User: How can a nanobody grip a surface that mixes positively charged arginines and lysines with exposed hydrophobic side chains? The target is large ribosomal subunit protein uL13.

Target: MARTLPIQKTTLLKKEEVKKDWYLINAEGQTLGRLATRIALVLMGKNKPNWTPHVDCGNFVVVINADKIKLTGKKWDQKIYYRHSGYPGGIKEFTARQLQQRNPEKLIQLAVKRMLPKTILGRKALKRLKIYAGSEHPHSAQKPIELNF

Starting nanobody: EVQLLESGGGEVQPGGSLRLSCAASGFTFNDYAMSWYRQAPGKQREWVSIIDAPSFAFYAESVKGRFTISRDNAKNTLYLQMSSLRAEDTAVYYCARPDPDGTPIFGPEAAGYWGQGTLVTVKP

Backbone model:
Amino acid sequence: MARTLPIQKTTLLKKEEVKKDWYLINAEGQTLGRLATRIALVLMGKNKPNWTPHVDCGNFVVVINADKIKLTGKKWDQKIYYRHSGYPGGIKEFTARQLQQRNPEKLIQLAVKRMLPKTILGRKALKRLKIYAGSEHPHSAQKPIELNF
Amino acid sequence: EVQLLESGGGEVQPGGSLRLSCAASGFTFNDYAMSWYRQAPGKQREWVSIIDAPSFAFYAESVKGRFTISRDNAKNTLYLQMSSLRAEDTAVYYCARPDPDGTPIFGPEAAGYWGQGTLVTVKP
């Protein structure tokens, strides 16, 4: 098992040497929690053999078909999301079902945000997440690599 | 009821190996990513590894290259093969099913279902 040998042991990646890859994940038929876990892991770049903890090695992730995620039955109505409207008494509550109907991209974004580290690197990782409700996206020039699970 | 039962812990010399197992029941095992955490005496519980699919496994930097996570979905069992063990690997190791509702998966606050743990002691 070559996995006992350190990959890239002789050199640490520098910021200028980091290649950021683009990946495509189809949300259709995936449960929200499992999808969000998969996205968070890819965004942080921990699937790369030359990952280092102090260099932003993360990837861009394009998610399509965000409108077609699957929640387990009771979670559609039990999971509560909150939004502050910016004025006194303006906090709004949404079920996962309500948020999915109103803004399916936001539901995935919030789930992923909660899984990322609450650090500068985690906030930068979230900005590399591109979510689309339908099957089309504007990133074809980046030739994102499709991940199948 | 979700149940996770760890086994395989024990005493081992530095450089030695152990294989931990976690028997899972009460849920559809194949539908969930599964993880290992550990807690050394006097420290916070820390993430060790997570596996989703056979080729989709991730490791904390401190164990990368020495530990291998795997799963047997037919037996509803999660494994952690540990090699090149060091004194700092001494801890109670926990099998976990991460909370799918978006809690941090890398921090000590990862909520979800946990086993009772199995003790690994690396002695001089």
């Amino acid at each position: 098992m070559a996995r006992t040998l350190p990959i890239q042991k002789t050199t640490l990646l520098k910021k200028e040497e980091v290649k950021k890859d683009w990946y495509l994940i189809n949300a259709e038929g995936q449960t929200l929690g499992r999808l969000a876990t998969r996205i968070a892991l890819v965004l942080m770049g921990k699937n790369k053999p030359n990952w280092t903890p102090h260099v932003d090695c993360g990837n861009f992730v394009v998610v399509i078909n965000a409108d077609k995620i699957k929640l387990t039955g009771k979670k559609w109505d039990q999971k509560i999301y909150y939004r502050h409207s910016g004025y006194p008494g303006g906090i709004k509550e949404f079920t996962a079902r309500q948020l999915q109907q109103r803004n399916p991209e936001k539901l995935i974004q919030l789930a992923v945000k909660r899984m990322l580290p609450k650090t500068i690197l985690g906030r930068k990782a979230l900005k590399r997440l591109k979510i689309y409700a339908g099957s089309e996206h504007p990133h074809s020039a980046q030739k994102p690599i499709e991940l199948n699970f | 009821e979700v149940q996770l039962l760890e086994s395989g812990g024990g005493e081992v010399q530095p450089g030695g190996s152990l294989r931990l197992s976690c028997a899972a029941s009460g849920f559809t095992f194949n539908d969930y990513a599964m993880s290992w955490y550990r807690q050394a005496p006097g420290k916070q519980r820390e993430w060790v590894s997570i596996i989703d699919a056979p080729s989709f496994a991730f490791y904390a930097e401190s164990v990368k290259g020495r530990f291998t996570i795997s799963r047997d979905n037919a037996k509803n069992t999660l494994y952690l093969q540990m090699s090149s063990l060091r004194a700092e690997d001494t801890a109670v190791y926990y099998c976990a099913r991460p909370d799918p509702d978006g809690t941090p998966i890398f921090g000590p606050e990862a909520a979800g279902y946990w086993g009772q743990g199995t003790l690994v002691t690396v002695k001089p």

Reply: It has to cover greasy patches without burying unpaired charges. All structures here are modelled, so every effect on binding is a prediction, not a measurement. Numbering is sequential along each chain, not by an antibody scheme.

User: The first round swaps in D52E and A57I. In the binder's CDR2, D52 forms salt bridges with target R34 and R38, while A57 has no consistent partner. What consequence does that have?

Reply: Predicted binding becomes weaker, so the start remains the running best. No reliable bound arrangement emerges, and neither swap can be singled out.

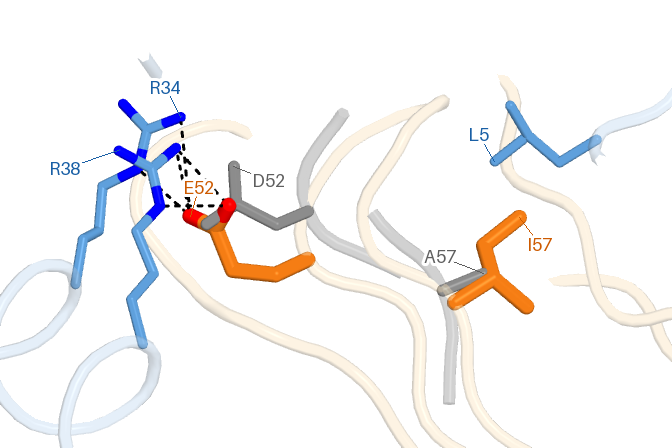
D52E and A57I near target L5, R34 and R38, with old side chains gray, new ones orange and target residues blue. Throughout, dashed lines are the polar contacts of just the one model drawn; the text follows the consensus of the predictions, so the two can differ.

User: Say we make Y32F in CDR1, where the tyrosine only grazes target R34. Gain, loss, or no real change?

Reply: No real change is predicted, so Y32 stays. Phenylalanine also grazes R34, suggesting the hydroxyl matters little.

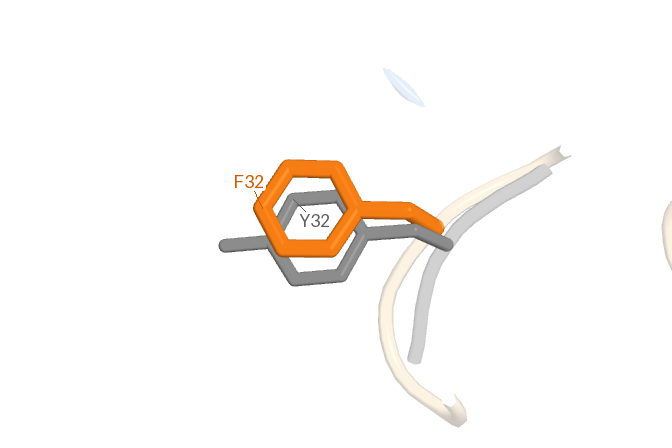
Y32F, with no target residue near enough to draw.

User: What's the verdict on A33F with F106L? A33 in CDR1 brushes target R34, and F106 in CDR3 rests on target L41.

Reply: Very favourable: predicted binding improves greatly, making this the running best. F33 lies against target R34, T37, R38 and L41, while L106 meets target L41, M44 and K46. The new ring plausibly fills space along the helix, though this round cannot divide the credit.

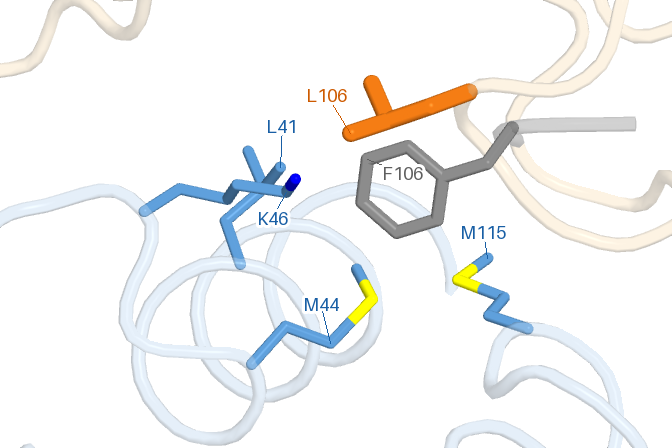
F106L among target L41, M44, K46 and M115.

User: Is D52E with F58R bad news? D52 pairs with target R34 and R38, and F58 in CDR2 covers target L41, K46 and N47.

Reply: Yes, predicted binding suffers badly, so neither is kept. The binder finds no convincing placement. Arginine may be repelled near target K46, but its effect isn't isolated.

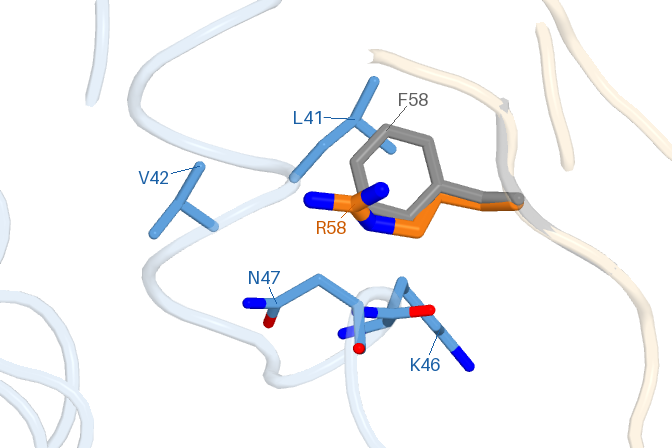
F58R, overlaid on the earlier design's pose, near target L41, V42, K46 and N47.

User: What do N30S and T103G do to binding? N30 in CDR1 hydrogen-bonds through its backbone to target R34, and T103 in CDR3 skims target R114 and M115.

Reply: Predicted binding becomes stronger, and both join the running best. S30 keeps the bond and G103 still skims, but binder P100 now meets target M115, and binder P104 meets target P117. Glycine may let the loop settle closer, although S30 could contribute.

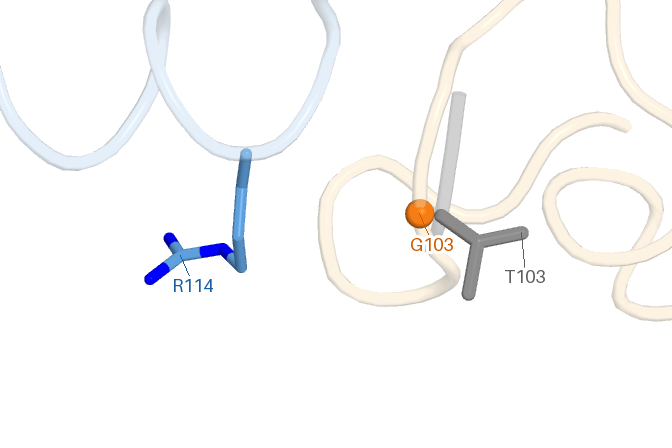
T103G beside target R114.

User: Suppose CDR2 takes I50E and F56M. I50 touches target L41, and F56 sits against target R38, V42 and F149. Gain or loss?

Reply: A large predicted loss, so the running best stands. The modelled complex is uncertain. Burying glutamate against leucine is probably costly, and losing the ring may add to that.

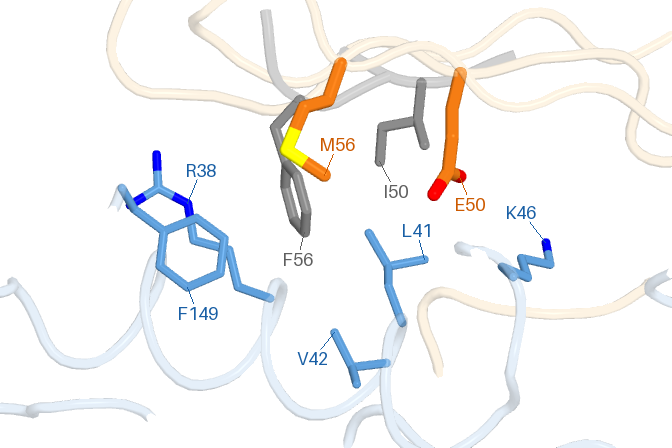
F56M and I50E near target R38, L41, V42, K46 and F149.

User: And the verdict on G103S with L106W? G103 lightly touches target R114 and M115, while L106 nestles against target L41, M44 and K46.

Reply: Unfavourable, with far weaker predicted binding; both are dropped. W106 contacts target L41, M44 and M115, but the binder shifts, taking its F33 and I50 off L41 and breaking its S30 backbone bond. Tryptophan may be too bulky, though serine could share the blame.

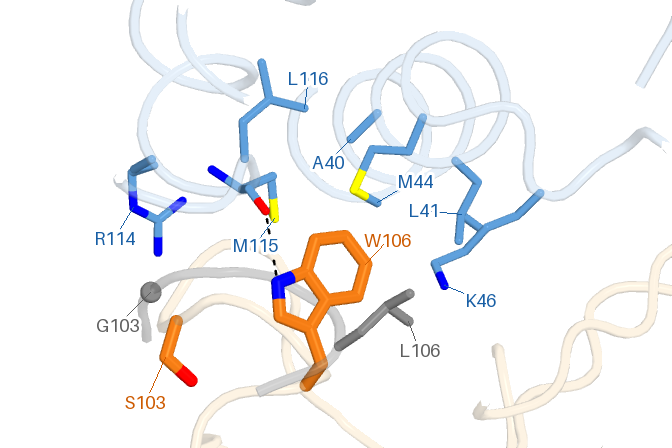
L106W and G103S with target A40, L41, M44, K46, R114, M115 and L116.

User: Is D52E alone bad news? The aspartate still pairs with target R34 and R38.

Reply: No, good news: predicted binding rises, and E52 enters the running best. The salt bridges persist, and binder R71 no longer sits near the like-charged target R34. The longer side chain may hold the arginines more comfortably. This casts suspicion on A57I and F58R in the earlier pairs, although the backgrounds differ.

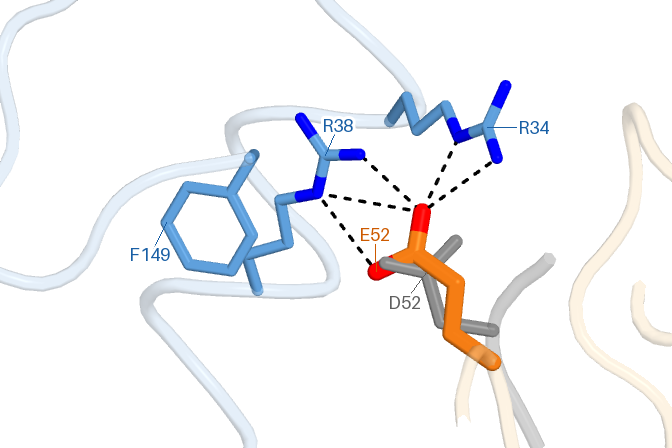
D52E with target R34, R38 and F149.

User: What follows from F56G, which removes the ring lying against target R38, V42 and F149?

Reply: Computed binding becomes much weaker, so F56 stays. Glycine makes no lasting contact, suggesting that the surface buried by the ring matters greatly.

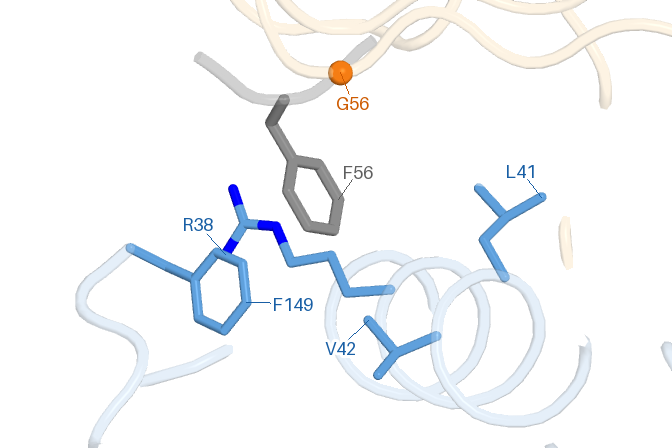
F56G near target R38, L41, V42 and F149.

User: Say we combine I50P and G103S. I50 leans on target L41, and G103 grazes target R114 and M115. Gain, loss, or neither?

Reply: A large predicted loss, and neither carries forward. There is no dependable complex to inspect. Proline may distort the binder's strand, but G103S is never tried alone, so the cause stays open.

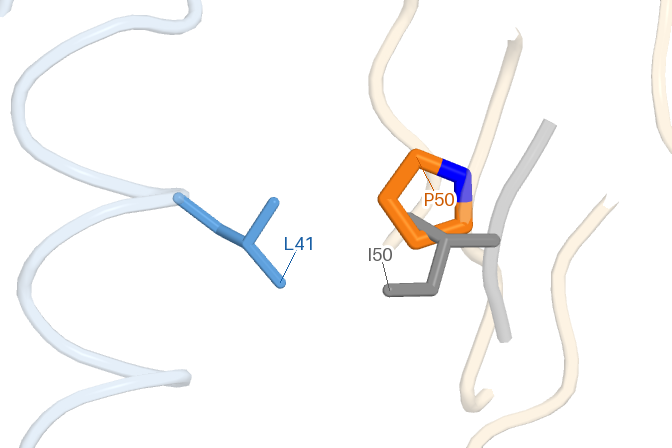
I50P beside target L41.

User: What's the verdict on reverting with L106F? The leucine contacts target L41, M44 and K46.

Reply: Unfavourable, with weaker predicted binding, so L106 remains. Phenylalanine keeps those partners and adds target P117, but binder P104 comes off target L116 and P117. As with tryptophan, extra bulk seems to disturb other contacts.

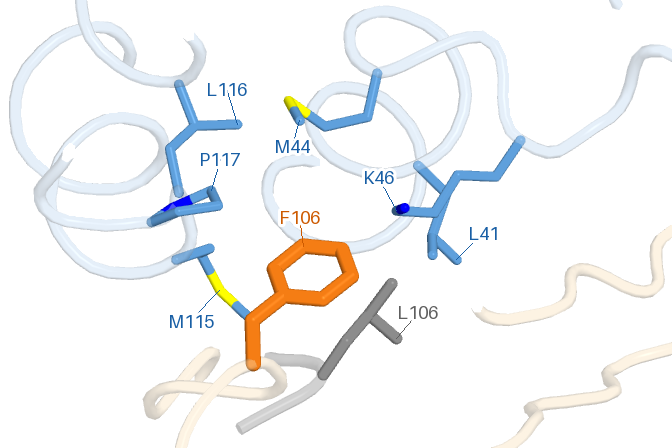
L106F among target L41, M44, K46, M115, L116 and P117.

User: Is D31E with F56V bad news? D31's backbone in CDR1 bonds to target R34, and F56 covers target R38, V42 and F149.

Reply: Yes, modelled binding suffers greatly, and both are discarded. E31 keeps the bond, but V56 has no stable partner, and binder F33 leaves target R38 and L41. Given F56G, valine's short reach is the likelier cause.

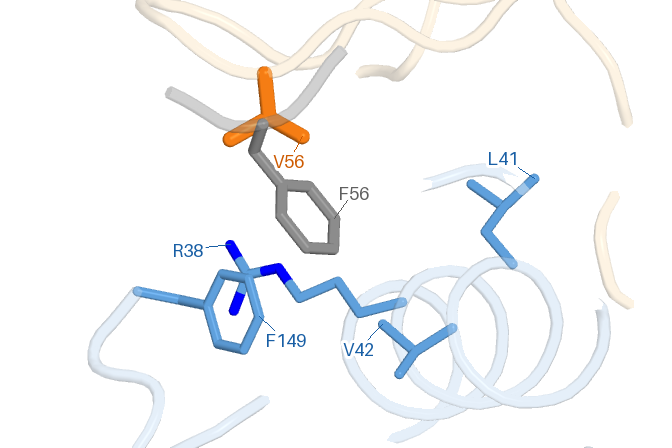
F56V near target R38, L41, V42 and F149.

User: What consequence do F56R and F58K have? F56 meets target R38, V42 and F149, and F58 meets target L41, K46 and N47.

Reply: Predicted binding becomes far weaker, leaving the running best unchanged. No clear docking emerges. Trading rings for positive charges probably sacrifices packing and adds repulsion.

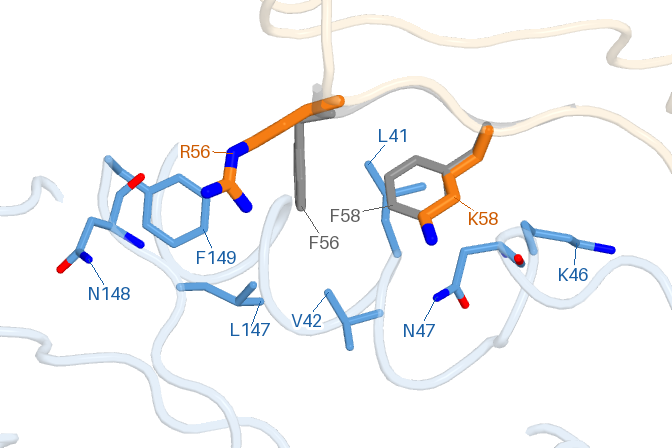
F58K and F56R, overlaid on the earlier design's pose, near target L41, V42, K46, N47 and F149.

User: Suppose E52G removes the glutamate bridging target R34 and R38. Gain or loss?

Reply: A large computed loss, so E52 stays. Glycine holds neither arginine, and binder P104 also loses target L116 and P117. Charge pairing here appears central.

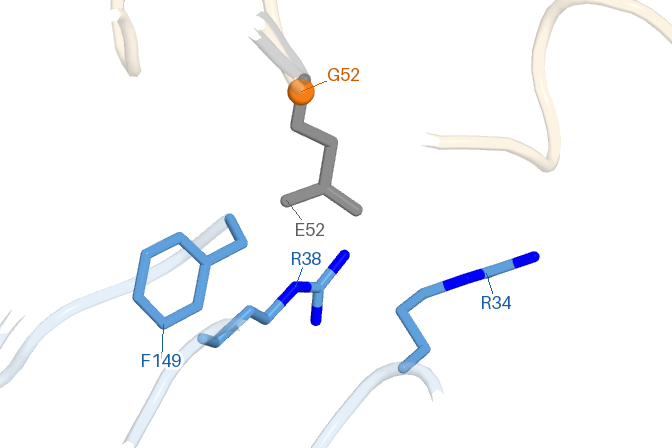
E52G with target R34, R38 and F149.

User: What's the verdict on E52D with P104S? E52 pairs with target R34 and R38, and P104 in CDR3 rests on target L116 and P117.

Reply: Unfavourable, with far weaker predicted binding; neither is kept. D52 retains the salt bridges and S104 hydrogen-bonds to target L116's backbone, but proline's packing goes, and binder L106 leaves target K46. Aspartate already ranks below glutamate, and losing proline may compound that.

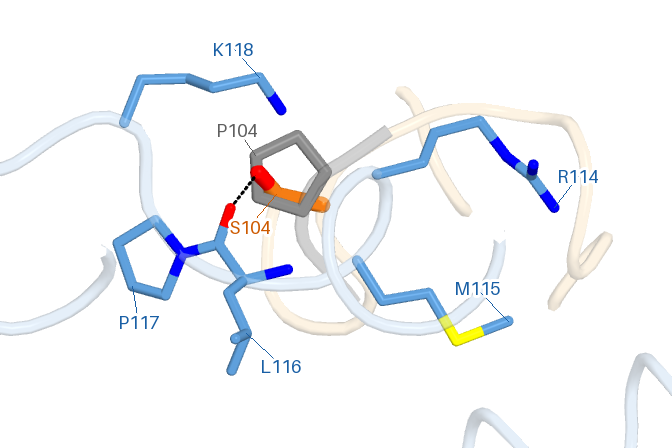
P104S beside target R114, M115, L116, P117 and K118.

User: Which design ranks best overall?

Reply: The one carrying N30S, A33F, D52E, T103G and F106L, which is predicted to bind far better than the start, with a confidently modelled interface.

Its sequence: EVQLLESGGGEVQPGGSLRLSCAASGFTFSDYFMSWYRQAPGKQREWVSIIEAPSFAFYAESVKGRFTISRDNAKNTLYLQMSSLRAEDTAVYYCARPDPDGGPILGPEAAGYWGQGTLVTVKP

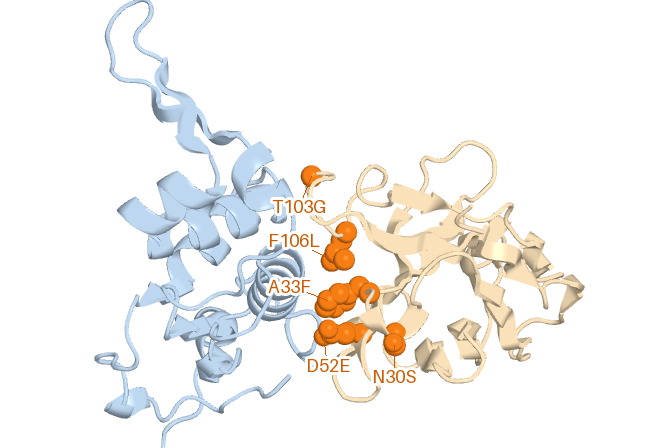
The final complex, with the target pale blue, the binder pale orange and side chains that differ from the start as orange spheres.

User: So what does this target want from a binder?

Reply: The predictions favour an acid at binder position 52, preferably glutamate, facing target R34 and R38. Around it they favour hydrophobic cover for the helix bearing target L41 and V42, supplied by binder F33, I50, F56, F58 and L106. Single swaps support E52, the ring at 56 and leucine over phenylalanine at 106; the rest depends on paired swaps. In CDR3, G103 and P104 appear to suit the target's stretch from R114 to P117.

They disfavour small side chains at 56, glycine at 52 and bulky aromatics at 106. With less certainty, they also argue against glutamate or proline at 50, and against positive charges at 56 and 58, where the binder faces an already basic surface.